# Reading a nanobody interface with a PIN domain protein

The target, a PIN domain-containing protein from Phyllobacteriaceae: MPLAVDTNVLARALVDDGSEQAAESRRCMIANEIYVPDSVLLETEWVLRSRLKLSREEINALFAGLLSVPSTTFENKRRMADVVVAHKEGLDFADALHLHSAKGCDAMLTYDEEFIRRSRKIAGATPVRKP

The starting nanobody: QVQLQESGGGLVQAGGSLRLSCAASGSDFRFSRMGWYRQAPGKQRELLASILSLRNTVYADSVKDRFTISRDNAKNTVYLQINSLKPEDTAVYYCNSLDWADWDSATEYWGQGTQVTVSS

Predicted structure:
């Protein structure tokens, strides 16, 4: 049975600060089948960007690496792959996750002009517009 | 307090190579994210390569086949090997570190930069 991880375990496994908790987190994630909820990925991205000051490119590479780990599972792996691509193309990670979670909807409504503009680069994505 | 000192820049002909060095003092280098950036005149500073903590290297797509980041923890030094240089690589190259304090914040340090000029 897989083990779910919280943000503080995932972040420590992805970025080693030399602490004992980072070493423990990494060992646990290597030794087990791991499940990562979308909400944990979203919070982890915020921590990496806002607290640890990592760049878009660095965060994108970490998440792409996580997707390649066979013993790690997600709510929807194909969706998460699409999110990682959209993030590389310039969408904020949260916007990319929202957009790809709305697949099958007529539109994504927002007041965020940057989200609207950047979503146009994402082929086949749900249309993004103001209400 | 961390101080970063870049060296190894200069004038080089197209097709040539340089090895940039960044010596760090004042912190435990092993657990810092170390990165190399460049800034050409009139352009934004761009990340070229970084080493995240102990294991992951990241490269910008534009340089991944030509540039190699490495580090020597015993010397507290990070290197950028830059090969097959083109005139477009002309820029000031900066070393950068991120030190993390228990997930509360990151402290960011920059070197002064080293000029790389590639003649055709």
């Amino acid at each position: 049975m897989p083990l779910a991880v919280d943000t503080n375990v995932l972040a420590r496994a992805l970025v080693d600060d030399g602490s004992e908790q980072a070493a423990e987190s990494r060992r646990c994630m290597i030794a087990n089948e791991i499940y990562v909820p979308d909400s944990v990925l979203l919070e982890t991205e915020w921590v990496l960007r806002s607290r640890l000051k990592l760049s878009r490119e660095e965060i994108n590479a970490l998440f792409a690496g996580l997707l390649s780990v066979p013993s790690t599972t997600f709510e929807n792996k194909r969706r998460m792959a699409d999110v990682v691509v959209a993030h590389k193309e310039g969408l904020d990670f949260a916007d990319a996750l929202h957009l790809h979670s709305a697949k099958g909807c007529d539109a994504m409504l927002t007041y965020d002009e940057e989200f609207i503009r950047r979503s146009r680069k994402i082929a086949g994505a749900t249309p993004v517009r103001k209400p | 307090q961390v101080q970063l000192q870049e060296s190894g820049g200069g004038l080089v002909q197209a097709g040539g190579s340089l090895r940039l060095s960044c010596a760090a003092s004042g912190s435990d280098f092993r657990f810092s994210r170390m990165g190399w950036y460049r800034q050409a005149p009139g352009k934004q500073r761009e990340l070229l390569a970084s080493i995240l903590s102990l294991r992951n290297t990241v490269y910008a797509d534009s340089v991944k086949d030509r540039f190699t980041i490495s580090r020597d923890n015993a010397k507290n030094t990070v290197y950028l090997q830059i090969n097959s240089l083109k005139p477009e690589d002309t820029a000031v190259y900066y070393c950068n570190s991120l030190d993390w304090a228990d997930w509360d914040s990151a402290t960011e340090y920059w070197g002064q930069g080293t000029q790389v000029t590639v003649s055709s």

The site spans the target's loops at Asp16–Ser19 and Lys53–Ser55 and nearby helices, which carry Arg12, Val15, Arg51, Leu52 and Glu58. Numbering runs sequentially along each chain, with no antibody scheme. Nothing here is measured in a lab: the structures are computed, and so is every verdict on binding.

Each step changes nanobody residues in the template, the best design so far.

## CDR3 and the contacts with target Glu58

Step 1 puts leucine in place of Trp103, a CDR3 residue resting on target Ala11, Arg12 and Leu52. Is this a gain or a loss for binding?

Result: A predicted gain, and this becomes the template. Leu103 packs against target Asn8, Ala11 and Arg12, while nanobody Asp102 gains a salt bridge to that arginine. The smaller side chain may let the loop settle better.

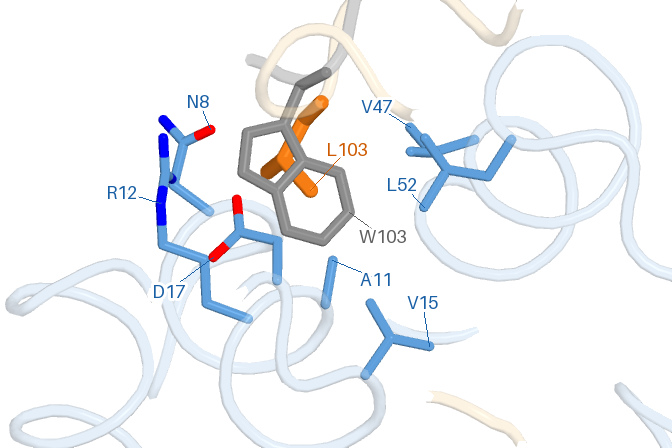
Leucine (new, orange) in place of Trp103 (old, gray), with target residues including Asn8, Ala11 and Arg12 in blue. Only one of the repeated predictions is pictured each time, with dashes for its possible hydrogen bonds; the description keeps to bonds found in a majority of the models.

Step 2 puts histidine in place of Ser50, which hydrogen-bonds from CDR2 to target Glu58, and leucine in place of Ala106, which forms a backbone hydrogen bond with target Arg51 and touches target Leu52 and Lys53. Which way does affinity move?

Result: Sharply downward, by prediction. No reliable binding arrangement emerges. Either larger side chain could crowd the interface.

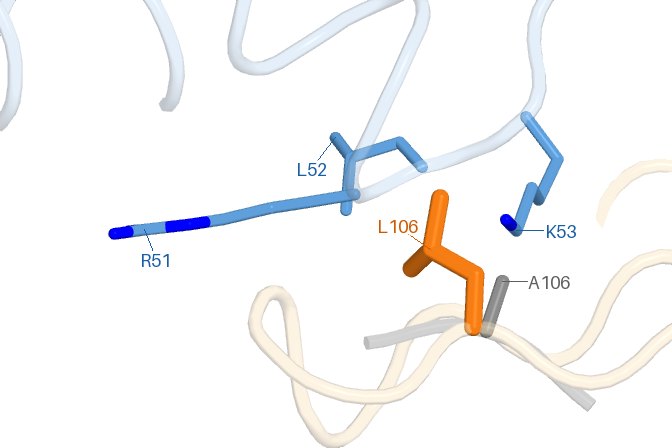
Leucine in place of Ala106, laid onto the template's pose near target Arg51, Leu52 and Lys53.

Step 3 puts alanine in place of Ser50, threonine in place of Asn56 and glycine in place of Leu98. The old residues respectively bond to target Glu58, graze target Leu14 and Leu62, and lean on target Lys53. Is the combination favourable?

Result: No, it is predicted to be strongly unfavourable, and the placement is uncertain. Losing the serine hydroxyl or the leucine's packing could each contribute.

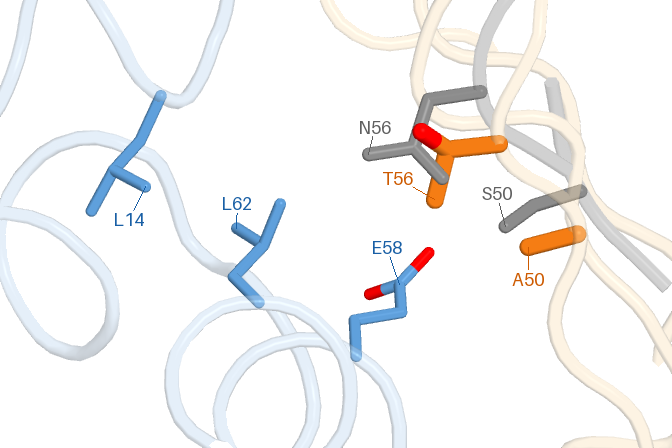
Alanine in place of Ser50 and threonine in place of Asn56, with target Leu14, Glu58 and Leu62.

Step 4 puts leucine in place of Ser50 and tyrosine in place of both Trp100 and Asp102. The serine bonds to target Glu58 and the aspartate pairs with target Arg12. The tryptophan covers target Val15, Leu52 and Leu54 and bonds to that Leu52's backbone. Is the variant better, worse or the same?

Result: Much worse in the prediction, with no trustworthy complex. Every Ser50 replacement so far does badly, which suggests its hydrogen bond matters, but none is tested alone.

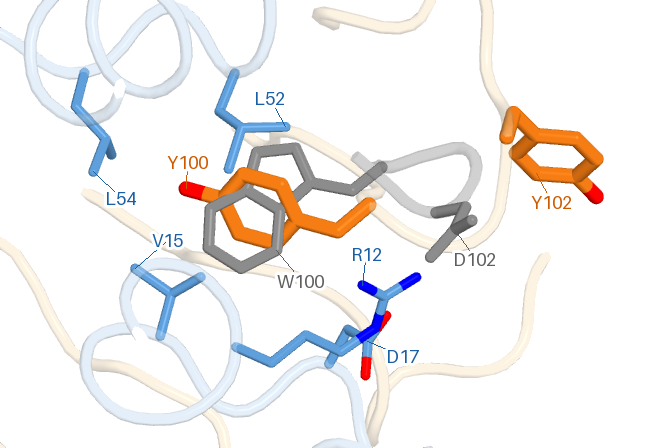
Tyrosines in place of Trp100 and Asp102, laid onto the template's pose near target Arg12, Val15 and Leu52.

Step 5 puts valine in place of Asp102, which pairs with target Arg12 but also lies near the like-charged target Asp17. How does this look for binding?

Result: Poor; predicted binding deteriorates. Valine only brushes those two residues. New packing of nanobody Phe31 on target Asp16 and nanobody Leu103 on target Leu52 does not compensate, so the salt bridge seems to outweigh the repulsion.

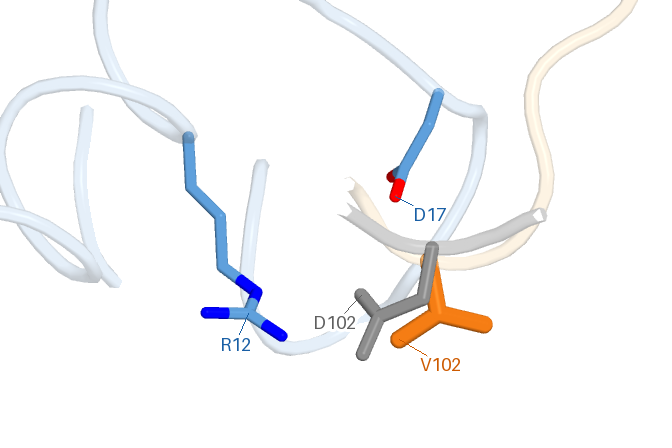
Valine in place of Asp102, beside target Arg12 and Asp17.

Step 6 puts asparagine in place of Arg33, the CDR1 salt-bridge partner of target Glu58, and aspartate in place of Leu103, which sits against target Asn8, Ala11 and Arg12. Is this an improvement or a regression?

Result: A large predicted regression, leaving no dependable docking. One change removes a charge pair and the other puts a charge where a hydrophobic side chain packs; either could be responsible.

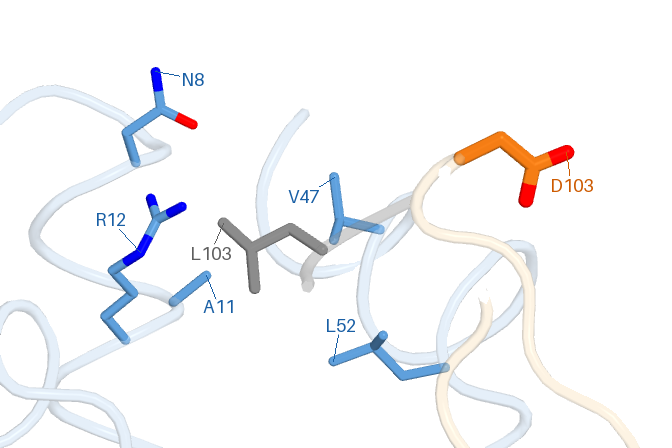
Aspartate in place of Leu103, laid onto the template's pose near target Asn8, Ala11 and Arg12.

## CDR2, the target's Asp16 loop and outlying positions

Step 7 puts arginine in place of the nanobody's Leu54, which packs against target Asp16. Is it a gain or a loss?

Result: Seemingly neither; the prediction is a wash, and the template stays. Arginine makes only glancing contact with Asp16 and forms no salt bridge. A nearby opposite charge does not guarantee a pairing.

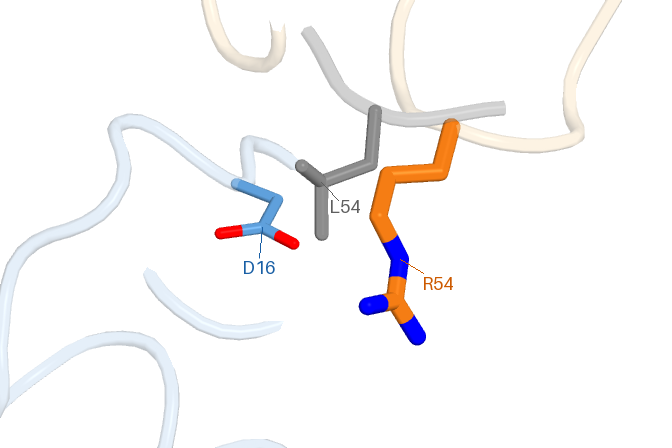
Arginine in place of nanobody Leu54, near target Asp16.

Step 8 puts isoleucine in place of nanobody Leu52, glycine in place of Ser53 and aspartate in place of Thr107. The leucine touches target Glu58 and Leu62, the serine rests on target Asp16 and bonds to its backbone, and the threonine has no lasting contact. Where does affinity go?

Result: Upward, as modelled, and all three changes enter the template. Ile52 additionally reaches target Val15, Gly53 skims target Val15–Asp17, and Asp107 stays clear. Nanobody Leu54 gains a backbone hydrogen bond with target Asp16 and packing on target Gly18, while nanobody Arg55 forms a salt bridge with Asp16. Glycine may let the loops fit more closely, though the credit cannot be divided.

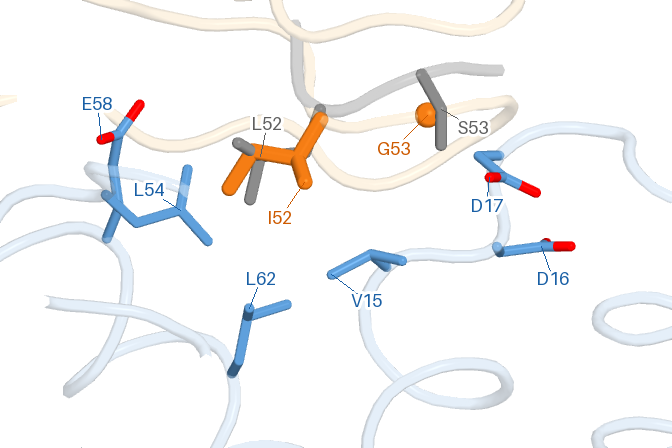
Isoleucine in place of nanobody Leu52 and glycine in place of Ser53, with target Val15, Asp16, Glu58 and Leu62.

Step 9 puts proline in place of Phe29, a CDR1 residue without stable target contact, and glycine in place of Ser105, which grazes target Arg51 and Leu52 from CDR3. Is this favourable?

Result: Yes, favourable by prediction, and both are carried forward. Contacts at these positions stay as they were, although nanobody Leu54 now touches target Asp17. That explains little; altered loop shape is one possibility.

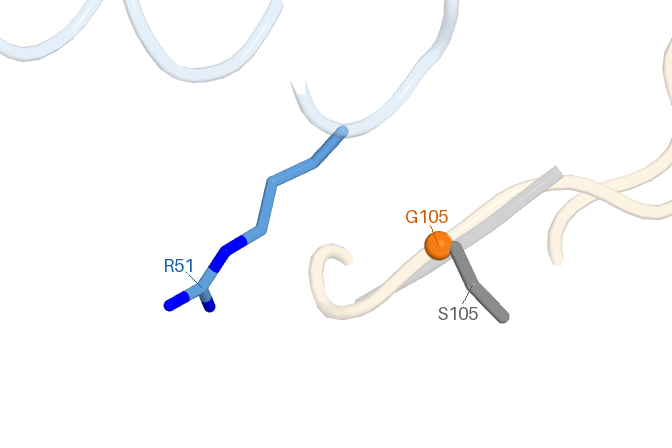
Glycine in place of Ser105, near target Arg51.

Step 10 puts asparagine in place of Gly53, which lightly touches target Val15, Asp16 and Asp17. Is the variant better, worse or the same?

Result: Far worse, as computed. Asn53 packs on target Asp16, and nanobody Phe31 and Val58 pick up target Asp17 and Glu57, respectively. However, nanobody Ile52 leaves target Val15, and nanobody Leu54 loses its backbone bond to Asp16 and its contact with Asp17. The added side chain probably props the loops apart.

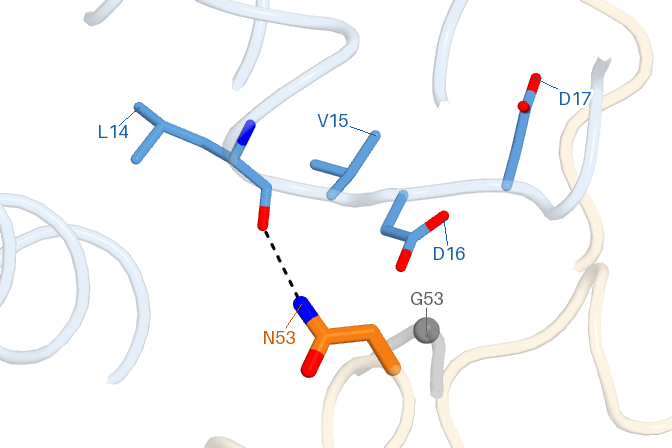
Asparagine in place of Gly53, beside target Val15, Asp16 and Asp17.

Step 11 puts aspartate in place of the same Gly53, at the edge of target Val15–Asp17. How does that look for binding?

Result: Very poor; predicted binding falls steeply. Asp53 forms a salt bridge with target Arg26, yet the same nanobody Ile52 and Leu54 contacts disappear, and nanobody Asp102 lies near the like-charged target Asp17. Since neutral asparagine also does badly, bulk or backbone shape is a likelier cause than charge.

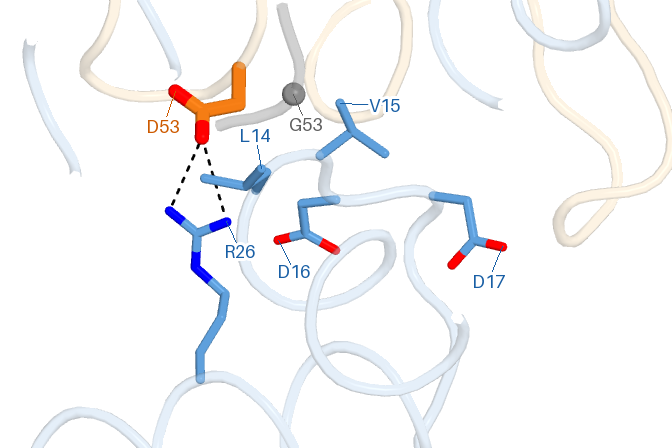
Aspartate in place of Gly53, with target Val15, Asp16, Asp17 and Arg26.

Step 12 puts asparagine in place of Arg55, which pairs with target Asp16 while sitting near target Arg26. Is this an improvement or a regression?

Result: Neither; it is predicted to perform on par, so arginine stays. Asn55 holds no lasting contact. The lost attraction and the relieved repulsion may roughly cancel.

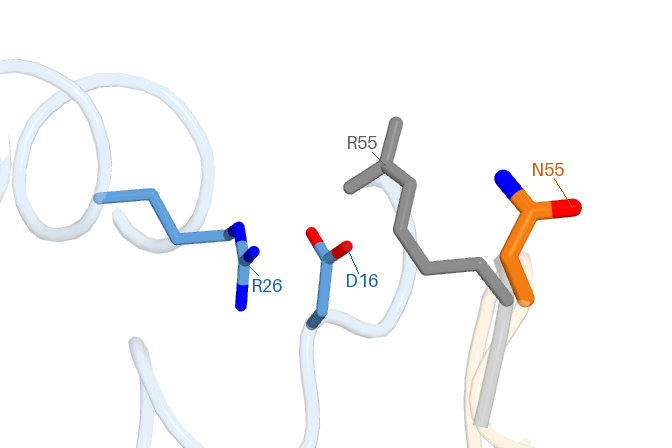
Asparagine in place of Arg55, near target Asp16 and Arg26.

Step 13 puts isoleucine in place of both Phe31 in CDR1 and Thr57 in CDR2, neither of which consistently touches the target in this template. Is it a gain or a loss?

Result: Seemingly a gain, according to the prediction, and both join the template. Neither isoleucine engages the target steadily, so the contacts offer no explanation.

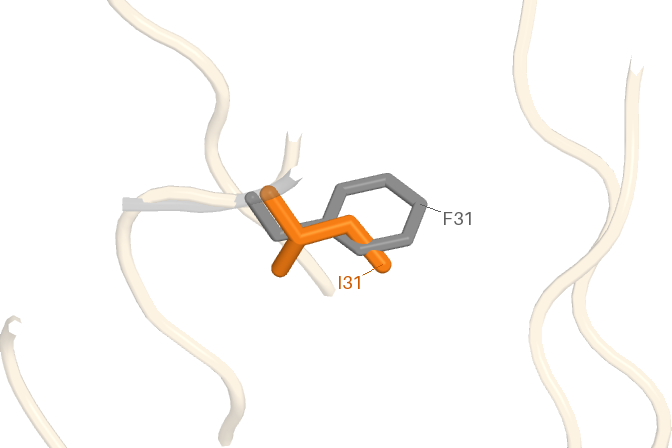
Isoleucine in place of Phe31, with no target residue close enough to draw.

## Around target Arg51–Leu54 and Val15–Ser19

Step 14 puts histidine in place of Trp100, tryptophan in place of Asp104 and glycine in place of Ala106. Trp100 covers target Val15, Leu52 and Leu54 and now bonds to target Asp17. Asp104 pairs with target Arg51, while Ala106 bonds to that arginine's backbone and touches target Leu52. Which way does affinity move?

Result: Steeply downward in the model. His100 keeps only target Leu52, Trp104 merely brushes target Val47 and Arg51, and Gly106 loses steady contact. CDR3 appears to loosen at several points, so no single change can be blamed.

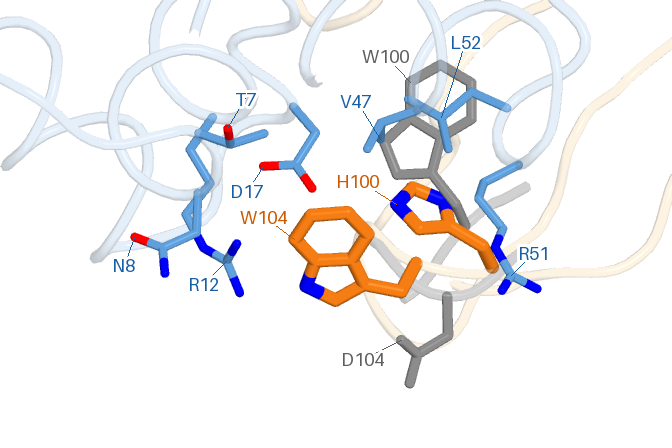
Histidine in place of Trp100 and tryptophan in place of Asp104, with target Asp17, Val47, Arg51 and Leu52.

Step 15 puts tryptophan in place of Leu98, the CDR3 residue lying against target Lys53. Is the change favourable?

Result: No, it is predicted to be very unfavourable. Trp98 still touches Lys53, and nanobody Trp100 regains its bond to the backbone of target Leu52. Farther away, nanobody Ile52, Val58 and Asp61 lose target Leu62, Ala61 and Lys88, respectively. The large ring may lever that side of the interface open.

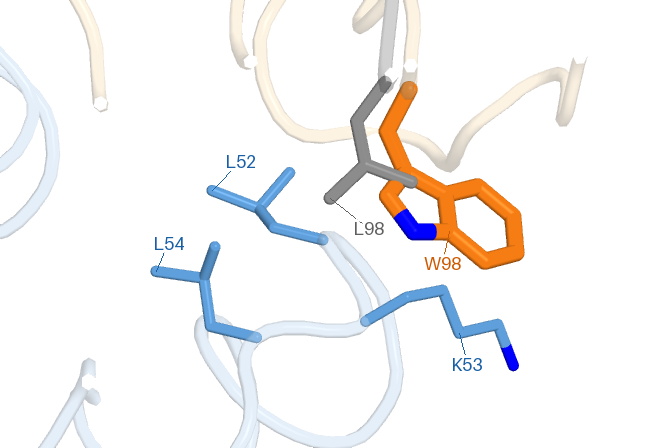
Tryptophan in place of Leu98, beside target Leu52, Lys53 and Leu54.

Step 16 puts tyrosine in place of nanobody Leu54, which bonds backbone to backbone with target Asp16 and packs on it and Gly18. It also puts lysine in place of Asn56, which now bonds to the backbone of target Leu14 and touches target Leu62. Is the variant better, worse or the same?

Result: Predicted to be far worse, and the nanobody shifts. Tyr54 bonds to target Asp17's backbone instead and lies on target Gly18 and Ser19. Lys56 touches target Val15 and pairs with target Glu58. Nanobody Leu47 and Ile52 both lose Glu58, and Ile52 also loses target Leu62. The new contacts apparently come at the cost of the original fit.

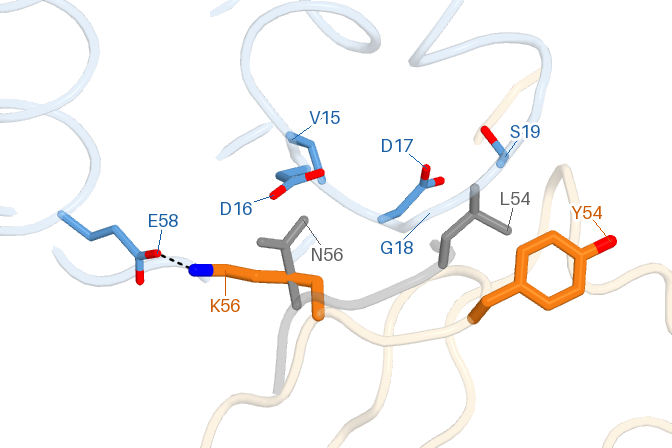
Tyrosine in place of nanobody Leu54 and lysine in place of Asn56, with the old binder laid onto the new pose near target Val15–Ser19 and Glu58.

Step 17 puts lysine in place of Arg33, the partner of target Glu58, and glutamate in place of Gly53, which skims target Val15–Asp17. How does the pair look for binding?

Result: Very poor; modelled binding deteriorates greatly. Lys33 keeps the salt bridge, and Glu53 presses on target Asp16 and Asp17. Nanobody Leu54 loses its bond and packing with Asp16, and nanobody Ile52 leaves Glu58. Steps 10 and 11 make position 53 the likelier cause, although lysine is never tested alone.

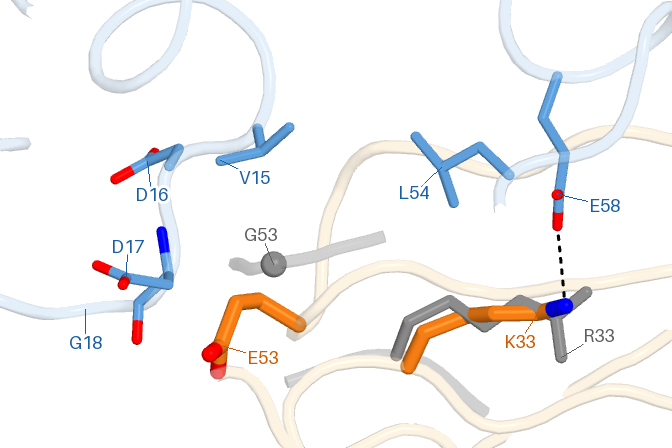
Glutamate in place of Gly53 and lysine in place of Arg33, with target Asp16, Asp17 and Glu58.

## The whole interface

The best design is the template from step 13: QVQLQESGGGLVQAGGSLRLSCAASGSDPRISRMGWYRQAPGKQRELLASIIGLRNIVYADSVKDRFTISRDNAKNTVYLQINSLKPEDTAVYYCNSLDWADLDGADEYWGQGTQVTVSS

It carries Pro29, Ile31, Ile52, Gly53, Ile57, Leu103, Gly105 and Asp107. Its interface is confidently modelled, and it is predicted to bind far better than the starting nanobody.

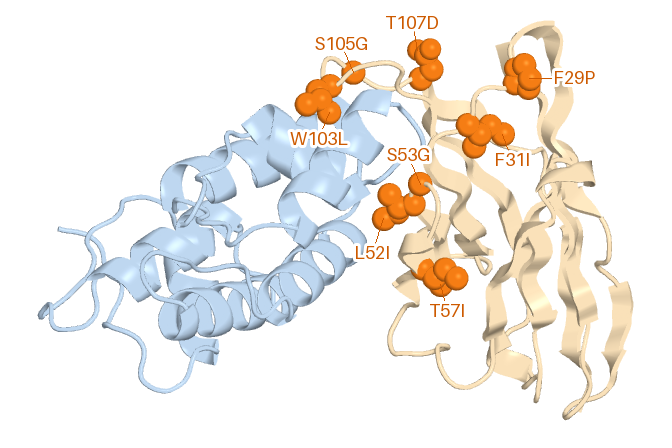
The final complex, with the target pale blue, the nanobody pale orange and side chains that differ from the start as orange spheres.

The predictions favor keeping nanobody Arg33 and Ser50, a positive charge and a small hydroxyl, at target Glu58, although neither is tested in isolation. In CDR2, they favor a branched hydrophobic residue at 52 against target Val15 and Leu62. Glycine at 53 appears to let the backbone of position 54 bond to target Asp16, while Asn56 bonds to the backbone of target Leu14. Arginine at 54, in an earlier template, and asparagine at 55 are tolerated without predicted benefit.

In CDR3, the predictions favor leucine over tryptophan at both 98 and 103, a broad aromatic ring at 100 over target Val15, Leu52 and Leu54, and aspartate at 102 near target Arg12, though that salt bridge is not among the final design's contacts. The favored design also holds target Arg51 through nanobody Asp104 and the backbone of Ala106. The clearest things to avoid are asparagine or an acidic side chain at 53, a large ring at 98, valine at 102, and any new salt bridge that costs the surrounding fit.